Engineer: The binder covers a mostly helical surface of a bacterial DUF433 domain-containing protein, where hydrophobic side chains lie beside a run of charged ones. It is an antibody Fv, numbered sequentially along each chain. HC and LC mark its heavy and light chain residues, and unmarked residues belong to the target.

Target sequence: MSTKVAHPYITSKEDIGGGKPVIVGTRTRVANIVAYYRLGFSPEELAREFPHLTLSQIHDALSYYYEHQRDIDKEIDENSEENIKKLIQK

Starting antibody: VH: QVQLQESGPGLVKPSQTLSLTCSFSGFSISDFGIGAGWIRQPSGKGLEWLAHITSFDRTFYNPSLKSRLTISKDTSKNQVSLKITSVTAADTAVYFCARIRISGFYFDSWGQGTLVTVSS VL: DIQMTQSTSSLSASVGDRVTITCRASQSVNKYLNWYQQKPGKAVKLLIYWADELQSGVPSRFSGSGSGTDYTLTISSLQQEDFATYFCQQGNGLPLTFGQGTKLEIK

Backbone model:
């Protein structure tokens, strides 16, 4: 029985990105790609903002997102709260 | 604490442009992962999403009104504005601004609304 | 466009009753279903997001459930202050769409 992830460019390893889903071979979190996408960036604009990534990797992250929406949305919300807390501390 | 406050003209004549402004306090419209938008409610009727704008000036419009709508923001004033051109009586409504979370497109904070009446 | 239907436009209940308000979507909204409370003269208030997550500061007597096309808001023990109109809203796709509302009247 295979447990292989269907998303060849996505990995979750504890010592990379705090165990959150990332693009293989990078520290770029799927949640960061998704957050920009939901802010209105097209996949092509995302490739310009993340020049180390290919369109294939970006589309794989978006595909992964739609299979793991609750977890990724929670990660995005947690990042938003962290940013607000940092602004207050300044 | 988070607060949103709408400002509008109260009365607008048909064919003119309706301009609305929303002022925010307790957060910045530039905060990551959020946006601001407009929802309206005609008297005794339901809620209709009009538009929202995100932190990088990315805009989203209800396609039923898209040709008449312009949403913009002024980050230095912490404000978001909506313009509706060529108004008719059908545009008479209470207009709400609200903060939207991109993680599920839910509106987690709302203004109290401002009534706009389109009448000769 | 995803149509949101609240089949009951008005319902009456007594303080202490368990109340259920329903919402149906014309296609799956994948639990991106949010609930709001509207009282005359007050700002609209978010109650529930992601179908079943309670917004901070909302009393625990409010709960949400559902999946796919069918969602419910439940008030476990109705209070006097819960007299209001309740709206569902889908966040699965644009345009964002609301149900027409259910007005809860206290006997």
């Amino acid at each position: 029985m295979s447990t292989k992830v269907a998303h060849p460019y996505i990995t979750s390893k504890e010592d990379i990105g705090g165990g959150k889903p990332v693009i293989v071979g990078t520290r770029t979190r799927v949640a960061n790609i998704v957050a920009y996408y939901r802010l209105g960036f097209s996949p092509e604009e995302l490739a310009r903002e993340f020049p180390h990534l290919t369109l294939s990797q970006i589309h794989d992250a978006l595909s992964y997102y739609y299979e793991h929406q609750r977890d990724i949305d929670k990660e995005i919300d947690e990042n938003s709260e962290e940013n607000i807390k940092k602004l207050i501390q300044k | 604490q988070v607060q949103l406050q709408e400002s509008g003209p109260g009365l607008v004549k048909p064919s003119q442009t309706l301009s609305l402004t929303c002022s925010f306090s307790g957060f910045s419209i530039s905060d990551f992962g959020i946006g601001a938008g407009w929802i309206r409610q005609p008297s005794g009727k339901g809620l209709e999403w009009l538009a929202h704008i995100t932190s990088f000036d990315r805009t989203f419009y209800n396609p039923s009104l898209k040709s008449r709508l312009t949403i913009s923001k002024d980050t230095s004033k912490n404000q978001v504005s909506l313009k509706i051109t060529s108004v008719t009586a059908a545009d008479t409504a209470v207009y709400f601004c609200a903060r939207i979370r991109i993680s599920g497109f839910y509106f987690d904070s709302w203004g109290q609304g401002t009534l706009v009446t389109v009448s000769s | 466009d995803i149509q949101m239907t609240q089949s009951t436009s008005s319902l009456s209940a007594s303080v202490g009753d368990r109340v259920t308000i329903t919402c149906r979507a014309s296609q799956s909204v994948n639990k991106y279903l949010n609930w709001y409370q509207q009282k005359p003269g007050k700002a609209v208030k978010l109650l529930i997001y992601w179908a079943d997550e309670l917004q901070s500061g909302v009393p625990s007597r409010f709960s949400g459930s559902g999946s796919g096309t069918d969602y419910t808001l439940t008030i476990s023990s109705l209070q006097q202050e819960d007299f209001a109109t309740y709206f569902c809203q889908q966040g699965n796709g644009l345009p964002l769409t609301f149900g027409q509302g259910t007005k809860l009247e206290i006997k």

Analyst: All the structures and binding effects we discuss are computed, and none is measured at the bench.

Engineer: What does HC D31I/G33I do in CDR-H1?

Analyst: HC D31 only grazes I84 and L87, and HC G33 grazes L39 and S80. The variant ranks about level with the start, which remains the current lead. HC I31 packs against I84 and HC I33 against I76 and S80. HC R101 gains a salt bridge to D77, but HC F32 loses its backbone hydrogen bond to S80, so gains and losses may cancel.

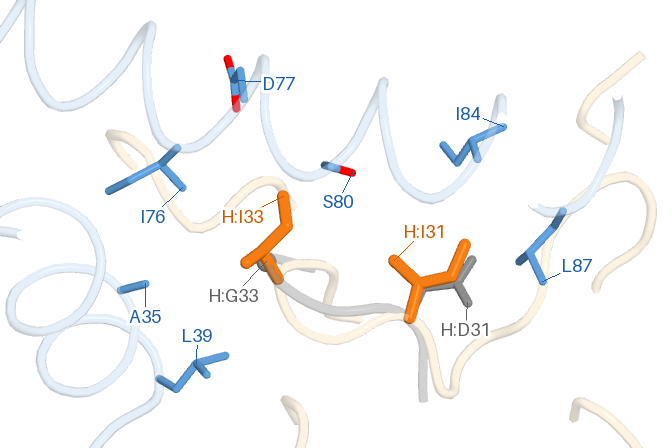
HC D31I/G33I, with old side chains gray, new ones orange, and target residues including I76, S80 and I84 blue. Throughout, dashed lines are the polar contacts of just the one model drawn; the discussion ignores those that don't recur across predictions.

Engineer: And HC T54N/F56L in CDR-H2?

Analyst: HC T54 touches L39 and hydrogen-bonds to its backbone, while HC F56 rests on Y36, L39 and F41. The calculation favors this pair, which becomes the current lead. Both new residues keep those contacts, and HC R58 stops touching L39. Leucine may fit the hydrophobic patch more easily, but neither mutation can be credited alone.

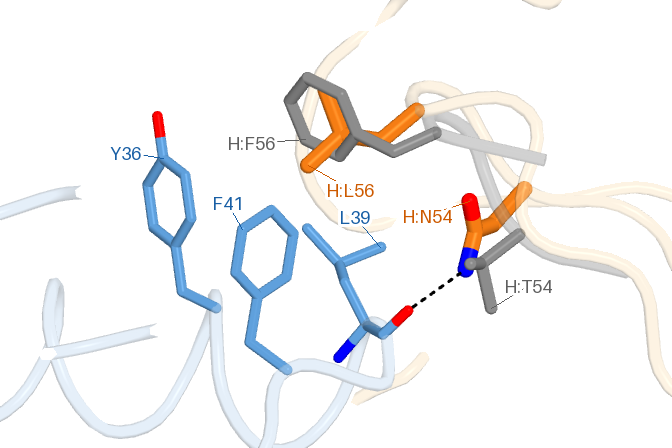
HC T54N/F56L beside Y36, L39 and F41.

Engineer: What about HC F32I?

Analyst: That CDR-H1 phenylalanine lies against A35, Y36 and L39, with a backbone hydrogen bond to S80. The variant ranks better and is carried forward. Isoleucine keeps the packing without the hydrogen bond, and LC E53 loses its salt bridge to K74. However, HC F27 now reaches I84, and HC I34 meets S80 and I84, suggesting that the smaller side chain lets the loop settle against the target.

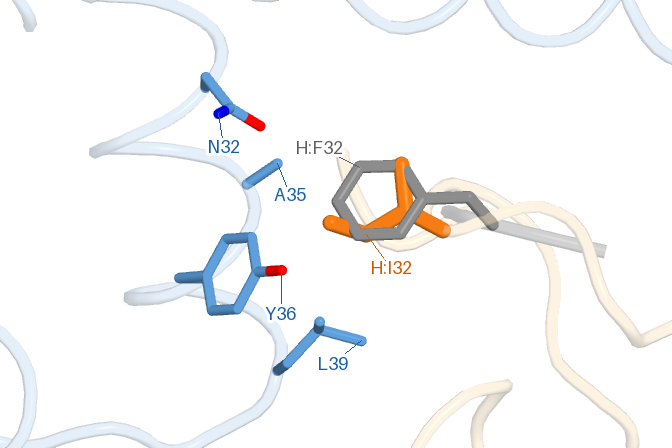
HC F32I with A35, Y36 and L39.

Engineer: How does HC G33F fare next door?

Analyst: The glycine only brushes I76 and S80. By the model, the variant is less likely to bind than the current lead. The ring touches A35, L39, I76, N79 and S80, and LC E53 regains K74. Yet HC F27 and HC I34 leave I84, and LC G91 loses a backbone hydrogen bond to R38. The ring probably makes room by displacing its neighbors.

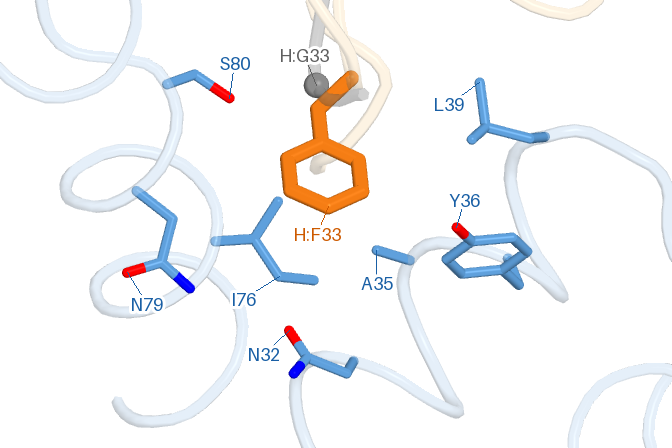
HC G33F among A35, L39, I76, N79 and S80.

Engineer: What happens with HC S103L/Y106R in CDR-H3?

Analyst: Both original residues hydrogen-bond to D77, and HC S103 also contacts D73 and I76. The calculation strongly disfavors the pair. It gives no reliable placement for the antibody, so new contacts cannot be described. Removing both hydroxyl partners of the D77 carboxylate is a plausible cause.

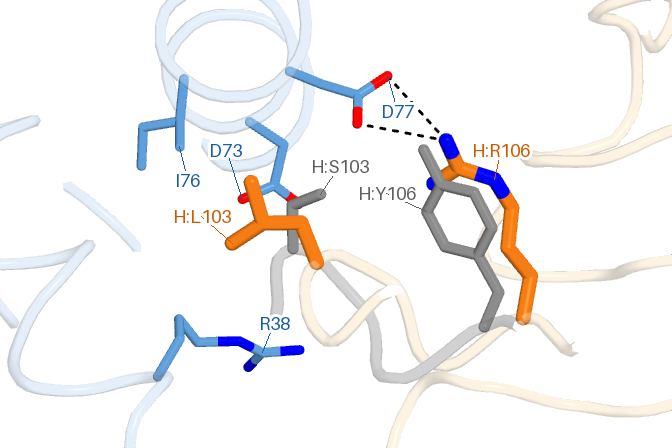
HC S103L/Y106R with R38, D73, I76 and D77.

Engineer: And HC S30T/S103T?

Analyst: HC S30 in CDR-H1 skims L87, while HC S103 sits against D73 and I76 and bonds to D77. This variant ranks better and becomes the current lead. HC T30 still only skims L87. HC T103 keeps serine's contacts and adds packing on D77, although HC F27 leaves I84 and HC I102 leaves L39. Adding a methyl while keeping the hydroxyl may help there, but the two mutations are not separated.

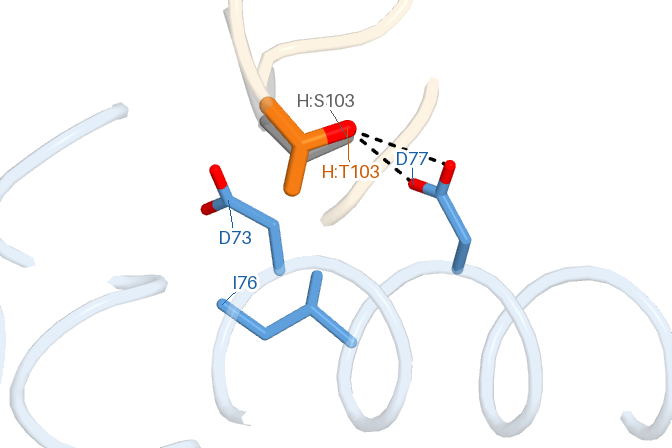
HC S103T against D73, I76 and D77.

Engineer: What does HC G33F do in this background?

Analyst: Here the glycine has only a faint contact with S80. The variant ranks far worse. Phenylalanine meets A35, I76, N79 and S80, but HC I32 loses A35, HC I102 trades I76 for L39, and LC N30 loses its backbone hydrogen bond to Q69. The ring's bulk seems to disturb both chains.

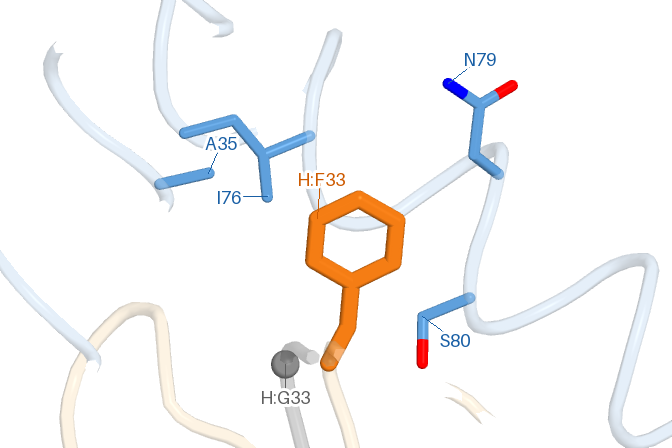
HC G33F beside A35, I76, N79 and S80.

Engineer: How about LC G93P in CDR-L3?

Analyst: This glycine has no lasting contact with the target. The mutation is strongly disfavored by the calculation. Proline makes no lasting contact either, but HC I102 shifts from I76 to L39, and LC N30 changes how it bonds to Q69. Proline's restricted backbone may reshape the loop, so the harm would be indirect.

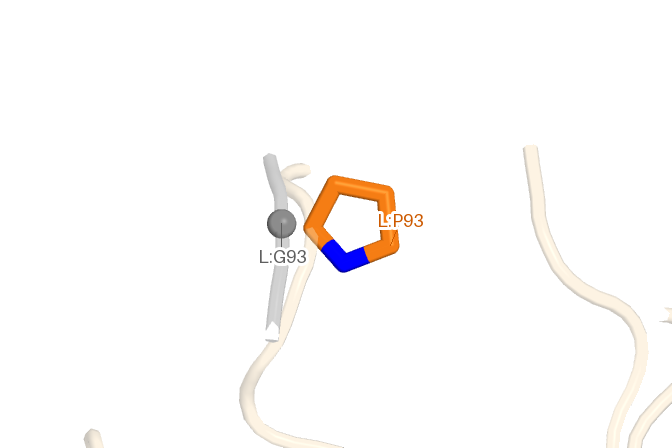
LC G93P, with no target residue near enough to draw.

Engineer: What comes of HC I29E/LC N30Y?

Analyst: HC I29 in CDR-H1 makes no steady target contact, and LC N30 in CDR-L1 has that backbone hydrogen bond to Q69. The pair ranks worse. Tyrosine keeps the bond, glutamate finds no partner, and HC D31 stops packing on N83. The contacts explain little, though a charge may unsettle a position that supports the heavy chain loop.

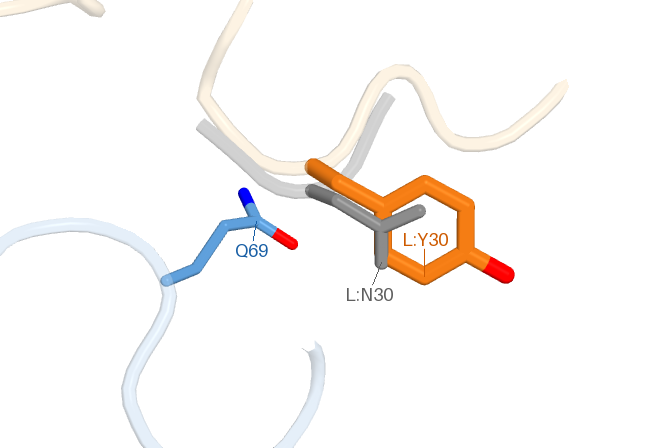
LC N30Y next to Q69.

Engineer: And HC D31K/D57G?

Analyst: In the current lead, HC D31 packs against S80 and N83 and hydrogen-bonds to both, whereas HC D57 in CDR-H2 has no steady target partner. Binding is less likely, by the model. Lysine merely brushes S80 and E81, and the glycine stays out of contact. Lysine's side chain cannot accept hydrogen bonds as aspartate's does, which may matter, though the glycine could also loosen its loop.

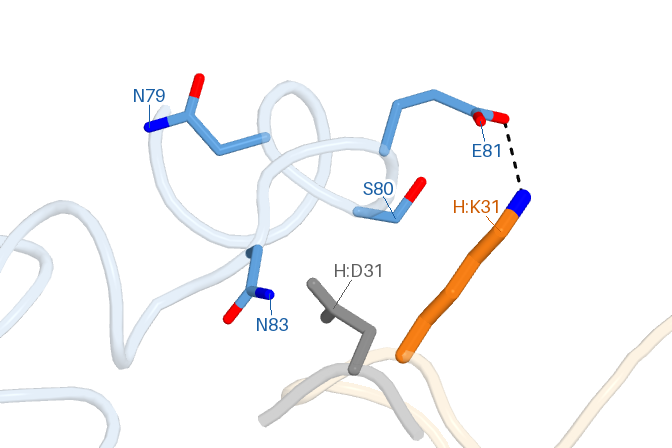
HC D31K near S80, E81 and N83.

Engineer: What about HC D31K/G33F?

Analyst: The aspartate bonds to S80 and N83, and the glycine grazes S80. This combination ranks far worse. Lysine scarcely reaches N83, phenylalanine packs only on A35, and HC I32 comes away from A35, Y36 and L39. The loop appears to lose its polar and hydrophobic footholds together.

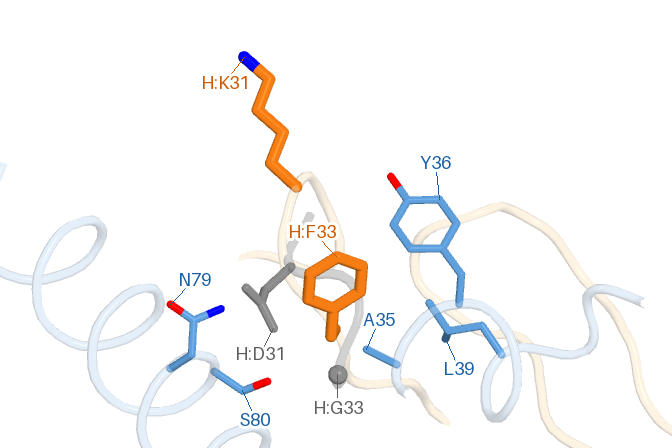
HC D31K/G33F with A35, Y36, L39 and S80, the old binder laid onto the new pose.

Engineer: What does LC G91N do?

Analyst: This CDR-L3 glycine lightly touches R38. The model makes the variant much less likely to bind. No dependable pose emerges, so contacts cannot supply a reason. The site may lack room for a side chain, or need a backbone shape that glycine adopts easily.

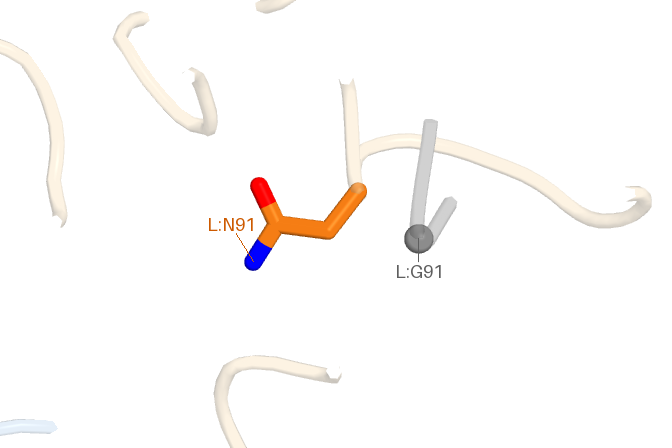
LC G91N, with no target residue within drawing range.

Engineer: How does LC E53D in CDR-L2 compare?

Analyst: The glutamate forms salt bridges with R70 and K74. The ranking is essentially unchanged, so the current lead stays. The shorter aspartate reaches only R70, which loses its backbone hydrogen bond with LC W50 and its salt bridge with LC D52. This charged patch seems to tolerate some rearrangement while an acid remains.

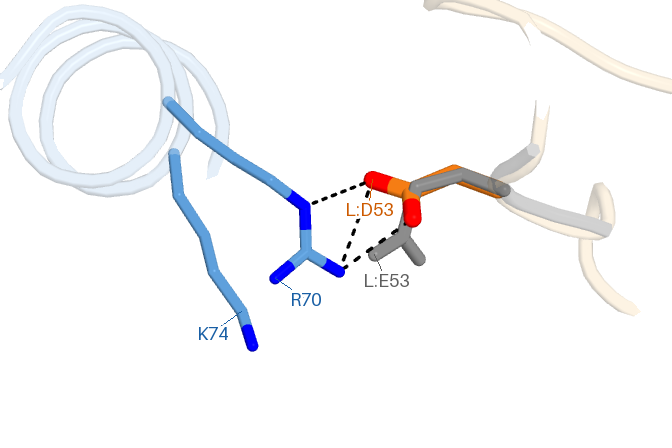
LC E53D facing R70 and K74.

Engineer: And HC G33F/LC G93P together?

Analyst: The first glycine skims S80, and the second has no steady target contact. The calculation heavily disfavors the combination. Phenylalanine lies on A35, I76 and S80, while proline remains out of contact. HC D31 loses its hydrogen bonds to S80 and N83, and LC K31 comes against the similarly charged R70. Both effects could contribute.

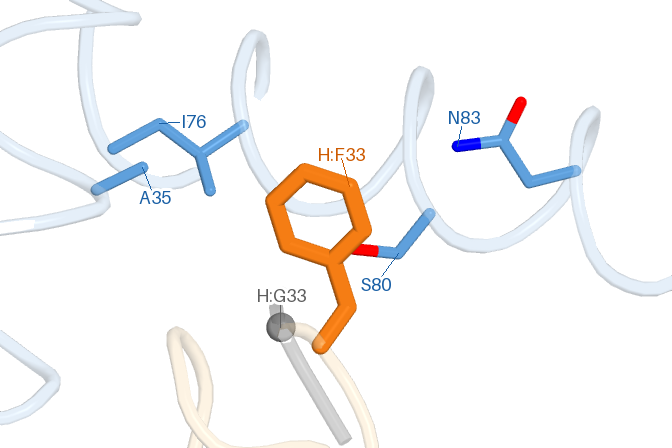
HC G33F with A35, I76, S80 and N83.

Engineer: What happens with HC D31S/G104D?

Analyst: HC D31 bonds to S80 and N83, and HC G104 in CDR-H3 just reaches R38. The variant ranks far worse, and its placement is too uncertain to read contacts from. An acid near arginine might seem attractive, but it could crowd the loop, and serine may not replace aspartate's bonds. Either mutation could be responsible.

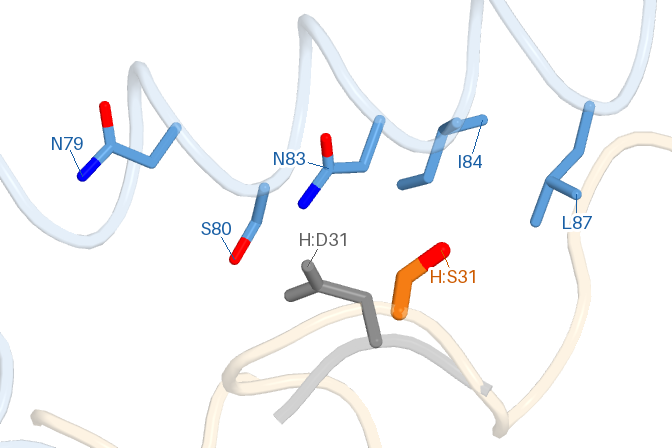
HC D31S near S80, N83 and I84, the variant laid onto the earlier design's pose.

Engineer: What about HC G33F/LC N30Y?

Analyst: The glycine brushes S80, and the asparagine has a backbone hydrogen bond to Q69. By the model, binding is far less likely. Phenylalanine contacts A35, I76 and N79, and tyrosine rests on Q69 without the bond. HC I32 loses A35 and Y36, HC D31 stops packing on S80, and LC K31 nears R70. Crowding in CDR-H1 is again a likely contributor.

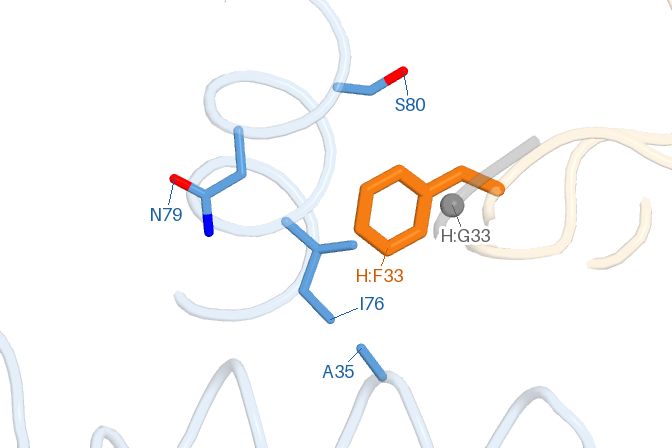
HC G33F alongside A35, I76, N79 and S80.

Engineer: And HC D31N/T103S?

Analyst: HC D31 bonds to S80 and N83, while HC T103 packs on D73, I76 and D77 and bonds to D77. The pair is disfavored by the calculation. Asparagine rests on E81 instead, serine keeps the D77 bond but packs only on D73 and I76, and HC I32 loses A35. The missing charge, the missing methyl or both may account for it.

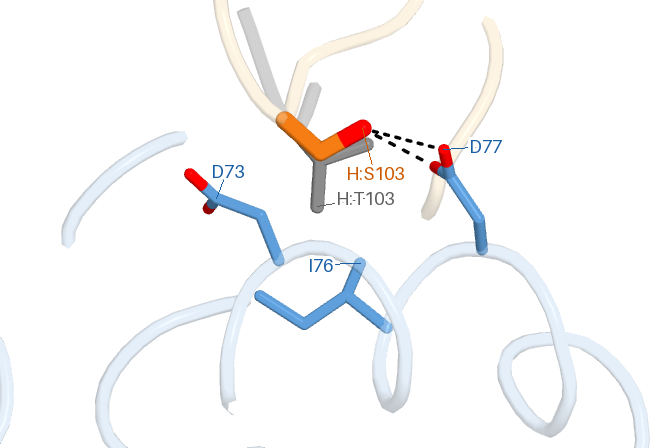
HC T103S beside D73, I76 and D77.

Engineer: Which design comes out best overall?

Analyst: The one carrying HC S30T/F32I/T54N/F56L/S103T. It ranks far better than the start, with moderate confidence in its predicted interface.

Its sequence is: VH: QVQLQESGPGLVKPSQTLSLTCSFSGFSITDIGIGAGWIRQPSGKGLEWLAHINSLDRTFYNPSLKSRLTISKDTSKNQVSLKITSVTAADTAVYFCARIRITGFYFDSWGQGTLVTVSS VL: DIQMTQSTSSLSASVGDRVTITCRASQSVNKYLNWYQQKPGKAVKLLIYWADELQSGVPSRFSGSGSGTDYTLTISSLQQEDFATYFCQQGNGLPLTFGQGTKLEIK

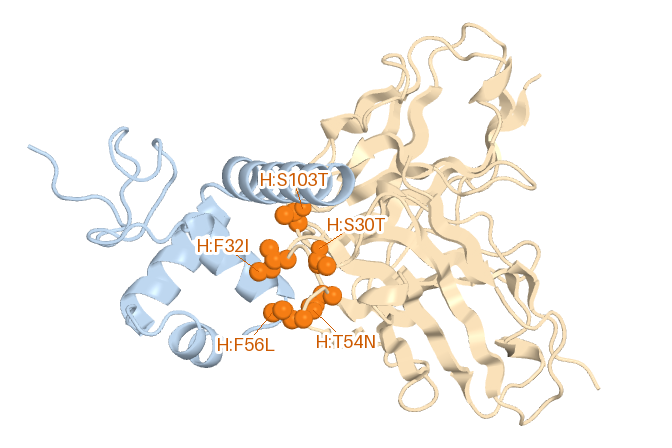
The whole final complex, with the target pale blue, the binder pale orange and side chains that differ from the start as orange spheres.

Engineer: So what does this target want from a binder?

Analyst: The predictions favor medium-sized aliphatic side chains on the hydrophobic surface: HC I32 on A35, Y36 and L39, HC L56 on Y36, L39 and F41, and HC I102 on A35, R38 and I76. Of the retained mutations, only HC F32I shows its benefit in isolation.

Around that patch, they favor matched polar partners. HC D31 bonds to S80 and N83, HC N54 to the L39 backbone, and the hydroxyl-bearing HC T103 and HC Y106 to D77. HC R58 pairs with E45, and HC R101 with D77 and E81. LC Y32 and LC W50 lay aromatic rings along the helix around D73, while the acidic LC D52 and LC E53 meet the basic patch of R70 and K74.

The predictions argue against phenylalanine at HC G33, although isoleucine there is tolerated alongside HC D31I in the starting design. They also favor keeping LC G91 and LC G93 and, on the weaker evidence of paired mutations, HC I29, HC D31, HC G104 and the hydroxyls facing D77. Above all, they disfavor bulk that gains contacts for one residue by displacing those of its neighbors.